Side-chain replacements in a minibinder against ribonuclease VapC

Target, ribonuclease VapC: MWLLDTNICVYLLNGNEHLKQKVRKTGVQNLAVSNAVLAELYFGAYNSTKVKANIATIESFRKHLTIFADSVESARQFGKIKADLKRQGKRIEDFDILVASIALANKCRLVTHNTNHFARIAGLHVEDWLASP

Starting design, a 92-residue minibinder: GPDDEFDPDADDEDPEGEPDRIAYLRRIRDFIYRHPGDPDLINRAYRRVRRRYRRAERRGQPEEFVRGLRNHRRFLAILSDDPPEDDRFDMN

Here is the predicted structure of the unmutated complex.
């Protein structure tokens, strides 16, 4: 199961050809987004010049993917990750820790172009689908 | 393909009655899940579902069926090579 981050979703929805190819080859049934990422997509749509059309696309997108909500396990992972990063003197936005915690709780590979950002989180499998071949 | 599969190349008749419309929407969903990786097949499926959607809308088919076709049309557009402007997402 591959969990897509916000930027990957936005690039895919805006028609990035490399991501379309990756999605077609991986299989739609193997893709997920978190409610946290979905919230950012809705914000982007409500903040756009094509609100109604962009919302309709996000509705269609989420209805065909697996959606992971927060859970007790993701909350446990969030606390562990944040405490570990604090001990190391490293700062990562709480939103990114939330996305990573959901990926760990659901045993997902996280798909992101910000691999250096997420590399600081132990045990997280990260893939960059926008990296050059 | 099998009689219970959506075939983007078939010249299908309109489904009659609510059970047939529900089954048709499910076959499109199943196609989306089982036929990744072939862009030509996805492009043909998009065009078929778009045509079906427009026909269902013109004929005043039930709102649930029209909505289901619209959702499938928009999702296939995400994976299609060059969808028309009204099916493009623009949040840049």
């Amino acid at each position: 199961m591959w969990l897509l981050d916000t930027n990957i979703c936005v690039y895919l929805l805006n028609g990035n050809e490399h991501l379309k190819q990756k999605v077609r080859k991986t299989g739609v049934q193997n893709l997920a987004v978190s409610n946290a990422v979905l919230a950012e997509l809705y914000f982007g749509a409500y903040n756009s010049t094509k609100v109604k059309a962009n919302i309709a696309t996000i509705e269609s997108f989420r209805k065909h993917l697996t959606i992971f909500a927060d859970s007790v396990e993701s909350a446990r992972q969030f606390g562990k990750i944040k405490a570990d990063l604090k001990r190391q003197g490293k700062r990562i936005e709480d939103f990114d820790i939330l996305v990573a915690s959901i990926a760990l709780a659901n045993k997902c590979r996280l798909v992101t172009h910000n691999t250096n950002h997420f590399a600081r989180i132990a045990g997280l499998h990260v893939e960059d689908w926008l990296a050059s071949p | 393909g099998p009689d219970d599969e959506f075939d983007p190349d078939a010249d299908d008749e309109d489904p009659e009655g609510e059970p047939d419309r529900i089954a048709y929407l499910r076959r499109i969903r199943d196609f989306i899940y089982r036929h990744p990786g072939d862009p030509d097949l996805i492009n043909r499926a998009y065009r078929r579902v778009r045509r079906r959607y427009r026909r269902a809308e013109r004929r005043g088919q039930p709102e649930e069926f029209v909505r289901g076709l619209r959702n499938h049309r928009r999702f296939l557009a995400i994976l299609s090579d060059d969808p028309p402007e009204d099916d493009r997402f623009d949040m840049n």

The site on VapC is mostly helical. The binder's third helix lies across it, with Phe75 and Ile78 against a patch that includes target Leu13, Val28, Thr57, Phe61 and His64. The loop after the binder's first helix sits beside target Arg24, while the binder's C-terminal tail reaches target Val10, Gly44, Ala45 and Asn54. All structures and outcomes here are computed predictions, with no affinity measurement behind them. Each step modifies the running best, which is initially the starting design.

1. Arginine goes in place of binder Phe89, a tail residue that rests against target Leu13, Asn14, Asn54, Thr57 and Ile58. Predicted binding is reduced, and the starting design stands. Arg89 hydrogen-bonds to the backbone of target Leu13 but keeps close packing only with Thr57. A charged side chain is probably a poor substitute for a ring on this partly nonpolar surface.

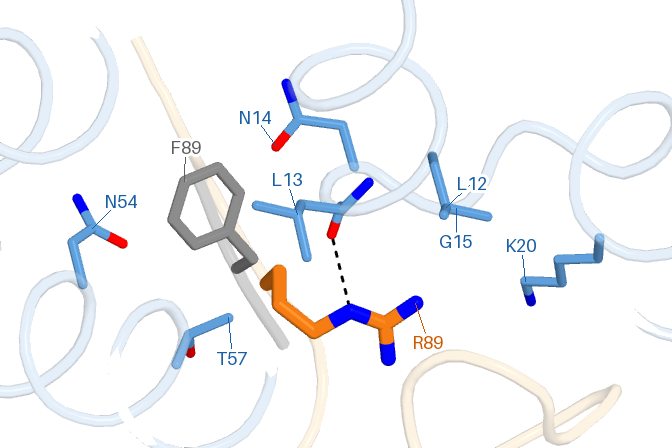
Arginine (orange) in place of binder Phe89 (gray), with target residues in blue, including Leu13, Asn14, Asn54 and Thr57. These views use one predicted model apiece and draw its polar contacts as dashes; a bond that most other predictions lack is treated as absent in the text.

2. This step puts valine in place of binder Pro36, which touches target Arg24 from the loop after the first helix. The replacement is predicted to boost binding, and the variant becomes the running best. Val36 touches both Arg24 and Val28 of the target, and binder Asn71 and Phe75 settle against target Ser60. The added packing appears to outweigh the loss of binder Ile32's contacts and of a backbone hydrogen bond between binder Gly37 and target Arg24.

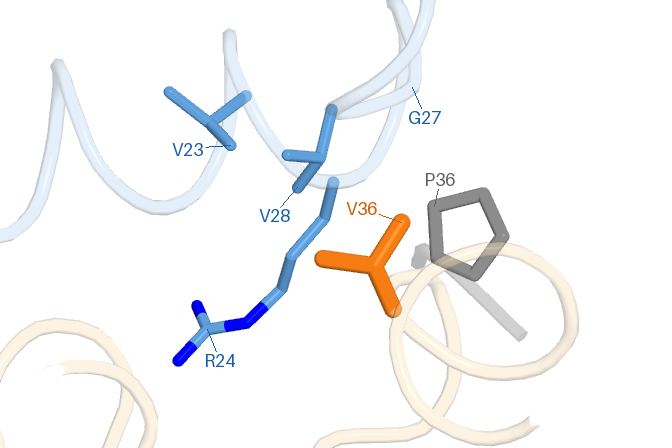
Valine in place of binder Pro36, beside target Val23, Arg24, Gly27 and Val28.

3. The tail receives tyrosine in place of Met91, whose side chain lies against target Val10, Gly44 and Ala45. Predicted binding is essentially unchanged, so methionine stays. Tyr91 keeps those neighbours, adds target Leu41 and Asn54, and hydrogen-bonds to the Leu41 backbone. Elsewhere, the salt bridge between binder Asp81 and target Arg24 disappears, which may offset the gain.

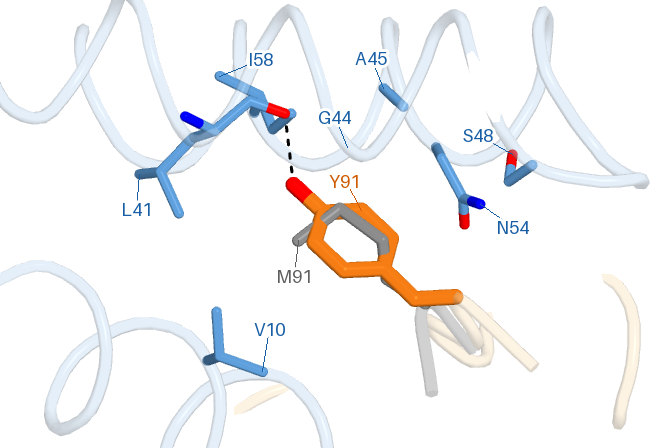
Tyrosine in place of binder Met91, among target Val10, Leu41, Gly44, Ala45 and Asn54.

4. In the binder's third helix, serine goes in place of Phe75, whose ring contacts target Val28, Ser60, Phe61, His64 and Leu65. The variant comes out far behind in the prediction and is dropped. Its position on the target cannot be modelled reliably. A small polar side chain presumably leaves the ring's largely hydrophobic pocket unfilled.

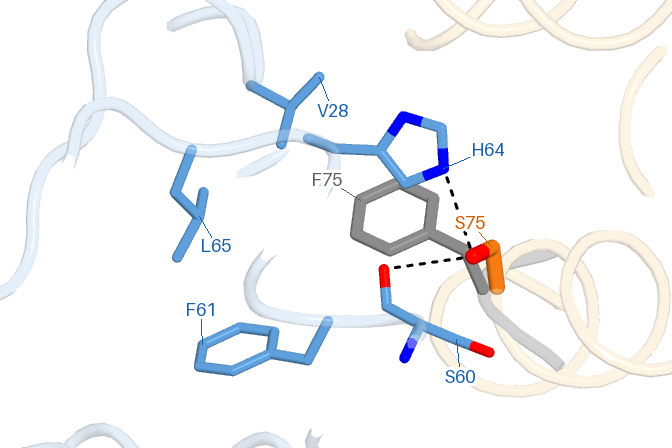
Serine in place of binder Phe75, with target Val28, Ser60, Phe61, His64 and Leu65.

5. Glutamate is tried in place of binder Val36, which touches target Arg24 and Val28. The modelled interaction gets much weaker, and valine is retained. Despite its opposite charge, Glu36 forms no salt bridge with target Arg24. It lies instead against Gly27 and Val28, hydrogen-bonding to the Val28 backbone. That bond may not repay the cost of drawing a carboxylate out of water beside a nonpolar side chain.

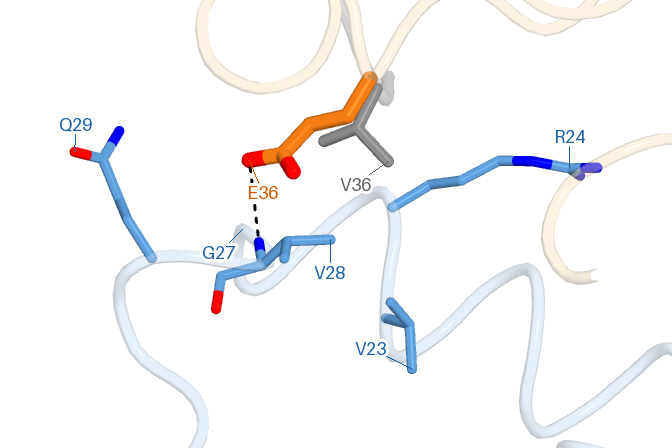
Glutamate in place of binder Val36, near target Arg24, Gly27, Val28 and Gln29.

6. The replacement is tyrosine in place of binder Arg73, a third-helix residue with no persistent contact with VapC. Predicted binding is improved, and Tyr73 joins Val36 in the running best. The tyrosine also stays off the target. Its neighbour Arg74 gains a hydrogen bond to the backbone of target Ala53, while binder Phe89 loses touch with target Asn14. An indirect effect on the helix is possible, but the contacts do not clearly explain the gain.

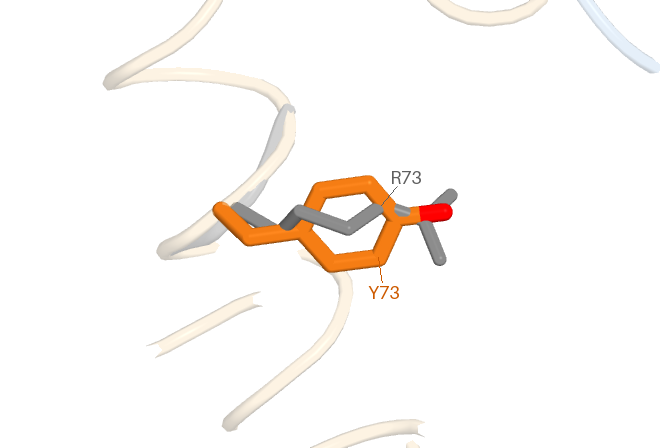
Tyrosine in place of binder Arg73, with no target residue near enough to be drawn.

7. The binder's tail takes glutamate in place of Pro84, which has no regular target partner, and glutamine in place of Asn92, which only grazes target Asn14. The pair comes out ahead in the prediction, and both are carried forward. Glu84 remains off the target, and Gln92 just brushes target Val10. Nearby, binder Phe89 regains target Asn14, and the backbones of binder Arg88 and Met91 form hydrogen bonds to target Lys50 and Asn14, respectively. The tail seems better seated, though neither replacement can be credited alone.

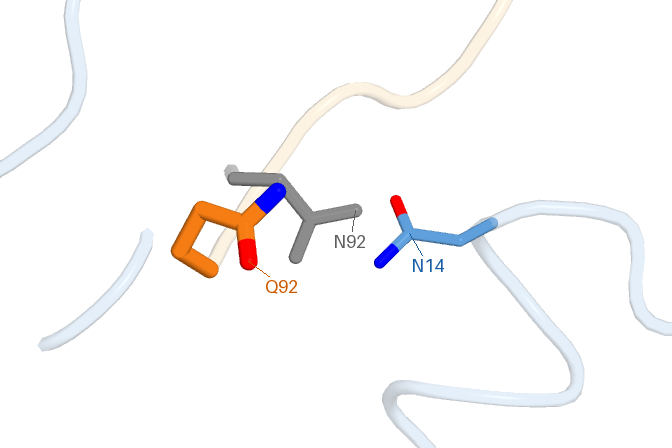
Glutamine in place of binder Asn92, with target Asn14.

8. Leucine in place of binder Val36 is combined with glutamine in place of binder Asp81. The valine touches target Arg24 and Val28, while the aspartate forms a salt bridge with Arg24 and sits near the like-charged target Glu17. Together they are predicted to diminish binding, and neither is kept. Leu36 extends its contacts to target Val23 and Gly27, whereas Gln81 only skims target Glu17 and Lys20. Losing the salt bridge may cost more than easing the repulsion returns, but the bulkier leucine could also be responsible.

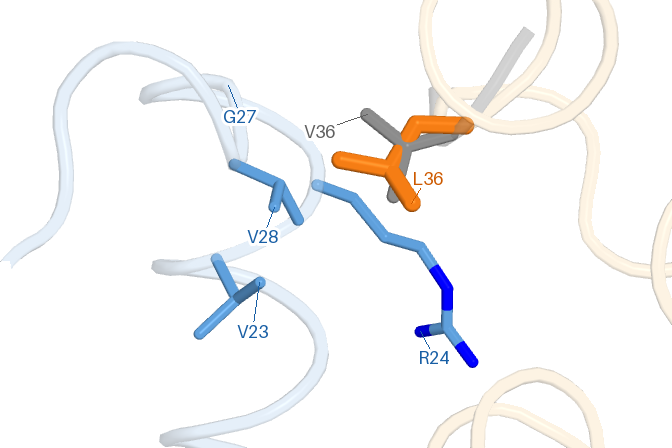
Leucine in place of binder Val36, beside target Val23, Arg24, Gly27 and Val28.

9. Alanine goes in place of Asp20, which lies off the interface in the binder's first helix, and histidine in place of Asn71, which touches target Ser60 from the third. The variant is about level in the prediction, so the running best stands. Ala20 has no steady partner on the target, and His71 reaches target Lys63 as well as Ser60. This extra contact apparently adds little, unless the two replacements cancel.

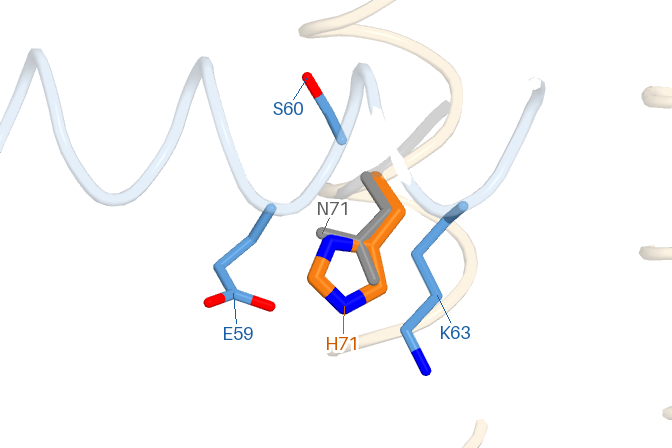
Histidine in place of binder Asn71, near target Glu59, Ser60 and Lys63.

10. This step puts proline in place of binder Arg88, a tail residue whose backbone hydrogen-bonds to target Lys50. Predicted binding is sharply reduced, and arginine stays. Pro88 lacks that bond and makes only glancing contact with target Lys50 and Asn54. Proline restricts backbone angles and has no amide hydrogen, so it may keep the tail from adopting the shape that fits here.

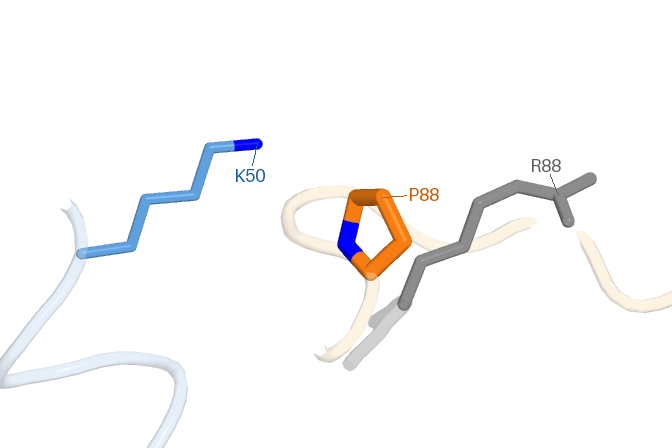
Proline in place of binder Arg88, next to target Lys50.

11. Proline is tried in place of Arg74, which extends from the binder's third helix to touch target Ala56 and hydrogen-bond to the Ala53 backbone. The modelled interaction gets far weaker, and the variant is set aside. No dependable bound arrangement emerges. Besides removing the arginine's contacts, proline probably distorts the helix that presents Phe75 and Ile78 to the target.

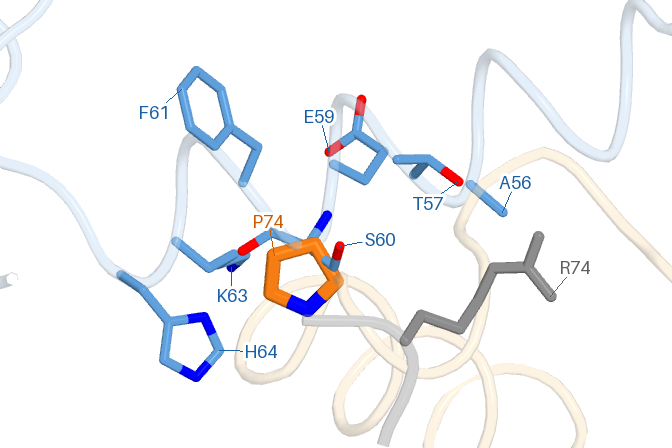
Proline in place of binder Arg74, overlaid on the earlier design's pose, with target residues including Ala56, Thr57 and Ser60.

12. The binder's tail receives arginine in place of Phe89 and lysine in place of Met91. The phenylalanine contacts target Leu13, Asn14, Asn54, Thr57 and Ile58; the methionine contacts target Val10, Leu41, Gly44 and Ala45, with a backbone hydrogen bond to Asn14. The pair is predicted to diminish binding greatly and is discarded. The complex is too uncertain for contacts to be assigned. Burying positive charges at these sites is likely costly, in keeping with step 1, although the lysine is not tested alone.

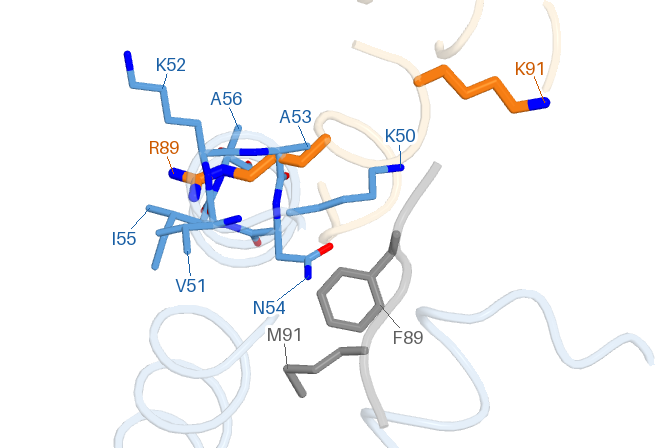
Arginine and lysine in place of binder Phe89 and Met91, overlaid on the earlier design's pose, with target Lys50 through Ala56.

13. Methionine in place of binder Tyr33 accompanies tyrosine in place of binder Phe75. Tyr33, in the first helix, touches target Val28 and Gln29 and hydrogen-bonds to the His64 backbone, while Phe75 fills the adjoining pocket around target Phe61. This variant falls far behind in the prediction and is not kept. It has no reliably modelled placement. Methionine cannot reproduce the tyrosine's hydrogen bond, and a hydroxyl at position 75 may crowd the pocket, but the two effects cannot be separated.

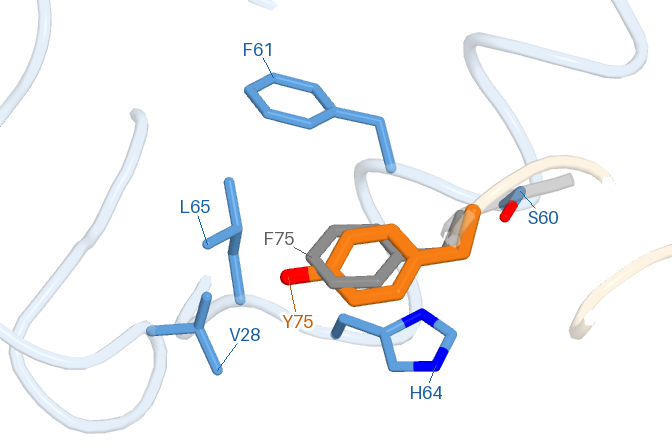
Tyrosine in place of binder Phe75, with target Val28, Ser60, Phe61, His64 and Leu65.

14. Asparagine goes in place of binder Val36, which touches target Arg24 and Val28, and phenylalanine in place of binder Met91, which sits among target Val10, Leu41, Gly44 and Ala45. Predicted binding is reduced, leaving the running best as it is. Asn36 gives up target Arg24 and makes the same contacts as the earlier glutamate, while Phe91 packs much as tyrosine does. Binder Phe75 loses target Leu65, and binder Leu79 loses its backbone hydrogen bond to target Arg24. Since a ring at position 91 is tolerated in step 3, the polar residue at 36 is the likelier cause, though this is an inference.

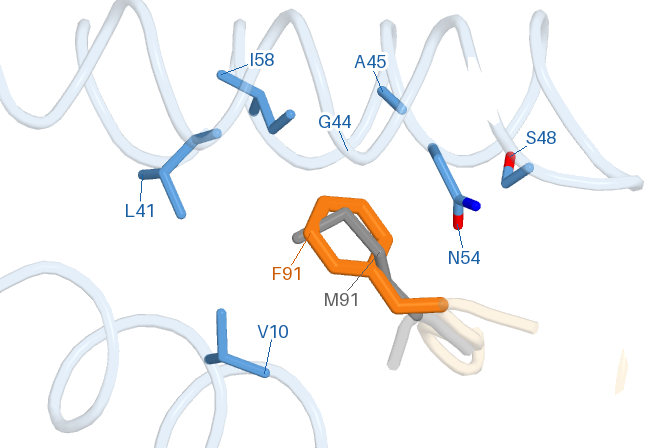
Phenylalanine in place of binder Met91, among target Val10, Leu41, Gly44, Ala45 and Asn54.

15. The replacement is isoleucine in place of binder Phe75, the ring bordered by target Val28, Ser60, Phe61, His64 and Leu65. The modelled interaction gets much weaker, so phenylalanine remains. Ile75 still touches target Phe61 and His64, and its backbone hydrogen-bonds to Ser60, but it does not reach Val28 or Leu65. Binder Ile78 also loses target Phe61, and binder Arg88 its bond to target Lys50. Hydrophobicity alone seems insufficient without the ring's length and flat shape.

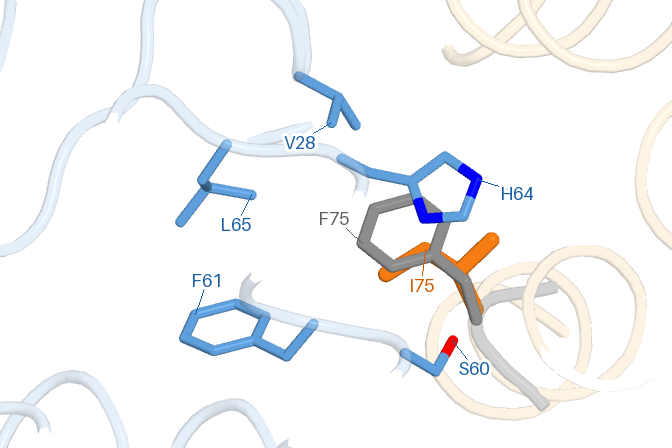
Isoleucine in place of binder Phe75, with target Val28, Ser60, Phe61, His64 and Leu65.

16. The binder's third helix takes glycine in place of Arg74, which engages target Ala53 and Ala56, and tyrosine in place of Ile78, which lies against target Leu13, Thr57 and Phe61. Predicted binding is greatly reduced, and both are dropped. Gly74 merely grazes target Ser60, and Tyr78 keeps target Leu13 and Phe61 but not Thr57. Binder Phe75, Arg88 and Met91 lose contacts too. Glycine may loosen the helix and tyrosine may be too bulky, but their shares are unknown.

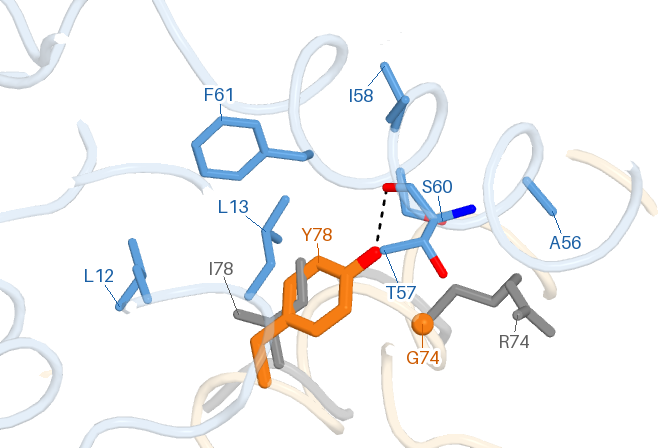
Glycine and tyrosine in place of binder Arg74 and Ile78, near target Leu13, Ala56, Thr57, Ser60 and Phe61.

17. Aspartate is tried in place of binder Gly37, a loop residue in faint contact with target Arg24. The prediction shows no real change in binding, and glycine is retained. Asp37 also only brushes the arginine, forming no salt bridge. A nearby opposite charge seems to offer little when the groups do not pair.

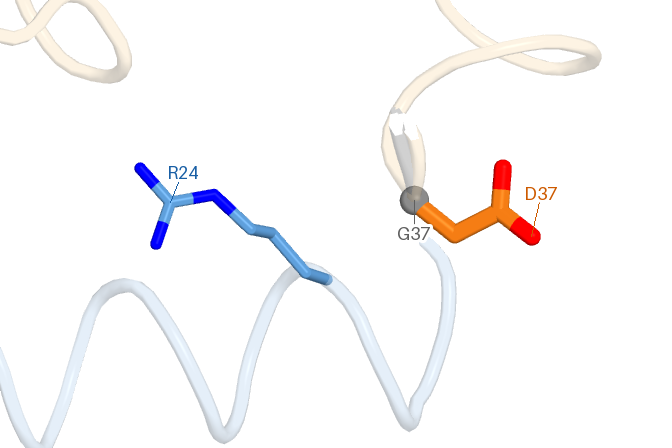
Aspartate in place of binder Gly37, beside target Arg24.

18. This step puts tryptophan in place of binder Phe89, which rests against target Leu13, Asn14, Asn54, Thr57 and Ile58. The variant comes out behind in the prediction and is not adopted. Trp89 keeps all those partners except Asn14. Elsewhere, binder Ile78, Arg88 and Met91 lose their contacts with target Phe61, Lys50 and Val10, respectively. The larger ring probably nudges the neighbouring tail and helix out of position.

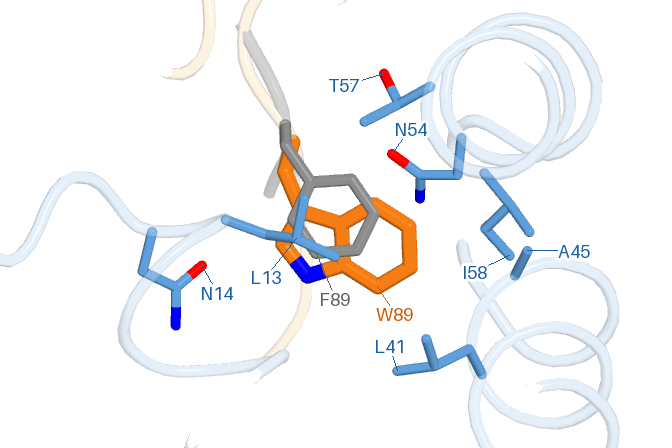
Tryptophan in place of binder Phe89, among target Leu13, Asn14, Asn54, Thr57 and Ile58.

The best design overall is the one from step 7: GPDDEFDPDADDEDPEGEPDRIAYLRRIRDFIYRHVGDPDLINRAYRRVRRRYRRAERRGQPEEFVRGLRNHYRFLAILSDDPEEDDRFDMQ

It carries valine in place of Pro36, tyrosine in place of Arg73, glutamate in place of Pro84 and glutamine in place of Asn92. Its predicted binding is greatly improved over the starting design, and its interface is modelled with confidence.

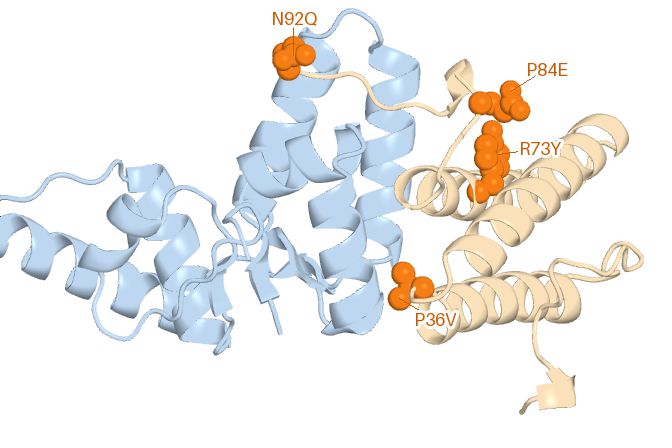
The whole final complex, with the target in pale blue, the binder in pale orange and the side chains that differ from the start as orange spheres.

Against VapC, the predictions favor a binder that fits closely into the hydrophobic patches along its third helix and tail. Binder position 75 is best served by phenylalanine, spanning target Val28, Phe61, His64 and Leu65; serine and isoleucine both fall far short. Position 89 also favors phenylalanine, against target Leu13, Thr57 and Ile58, over charged arginine or larger tryptophan. Position 91 is more accommodating, with methionine and tyrosine about equal beside target Val10, Gly44 and Ala45. At position 36, compact nonpolar valine, touching target Arg24 and Val28, does best among the designs tried.

Around these positions, the predictions support keeping binder Tyr33, Ile78 and the Asp81 salt bridge to target Arg24, though each is changed only alongside another residue. They also favor binder Tyr73 and the pairing of Glu84 with Gln92, which suggests that residues with little direct contact can still matter. They disfavor proline at binder positions 74 and 88, a negative charge at 36, and positive charges in place of the tail's hydrophobic side chains. Extra contacts alone do not ensure better predicted binding, and the favored designs keep both the nonpolar fit and the tail's backbone hydrogen bonds to the target.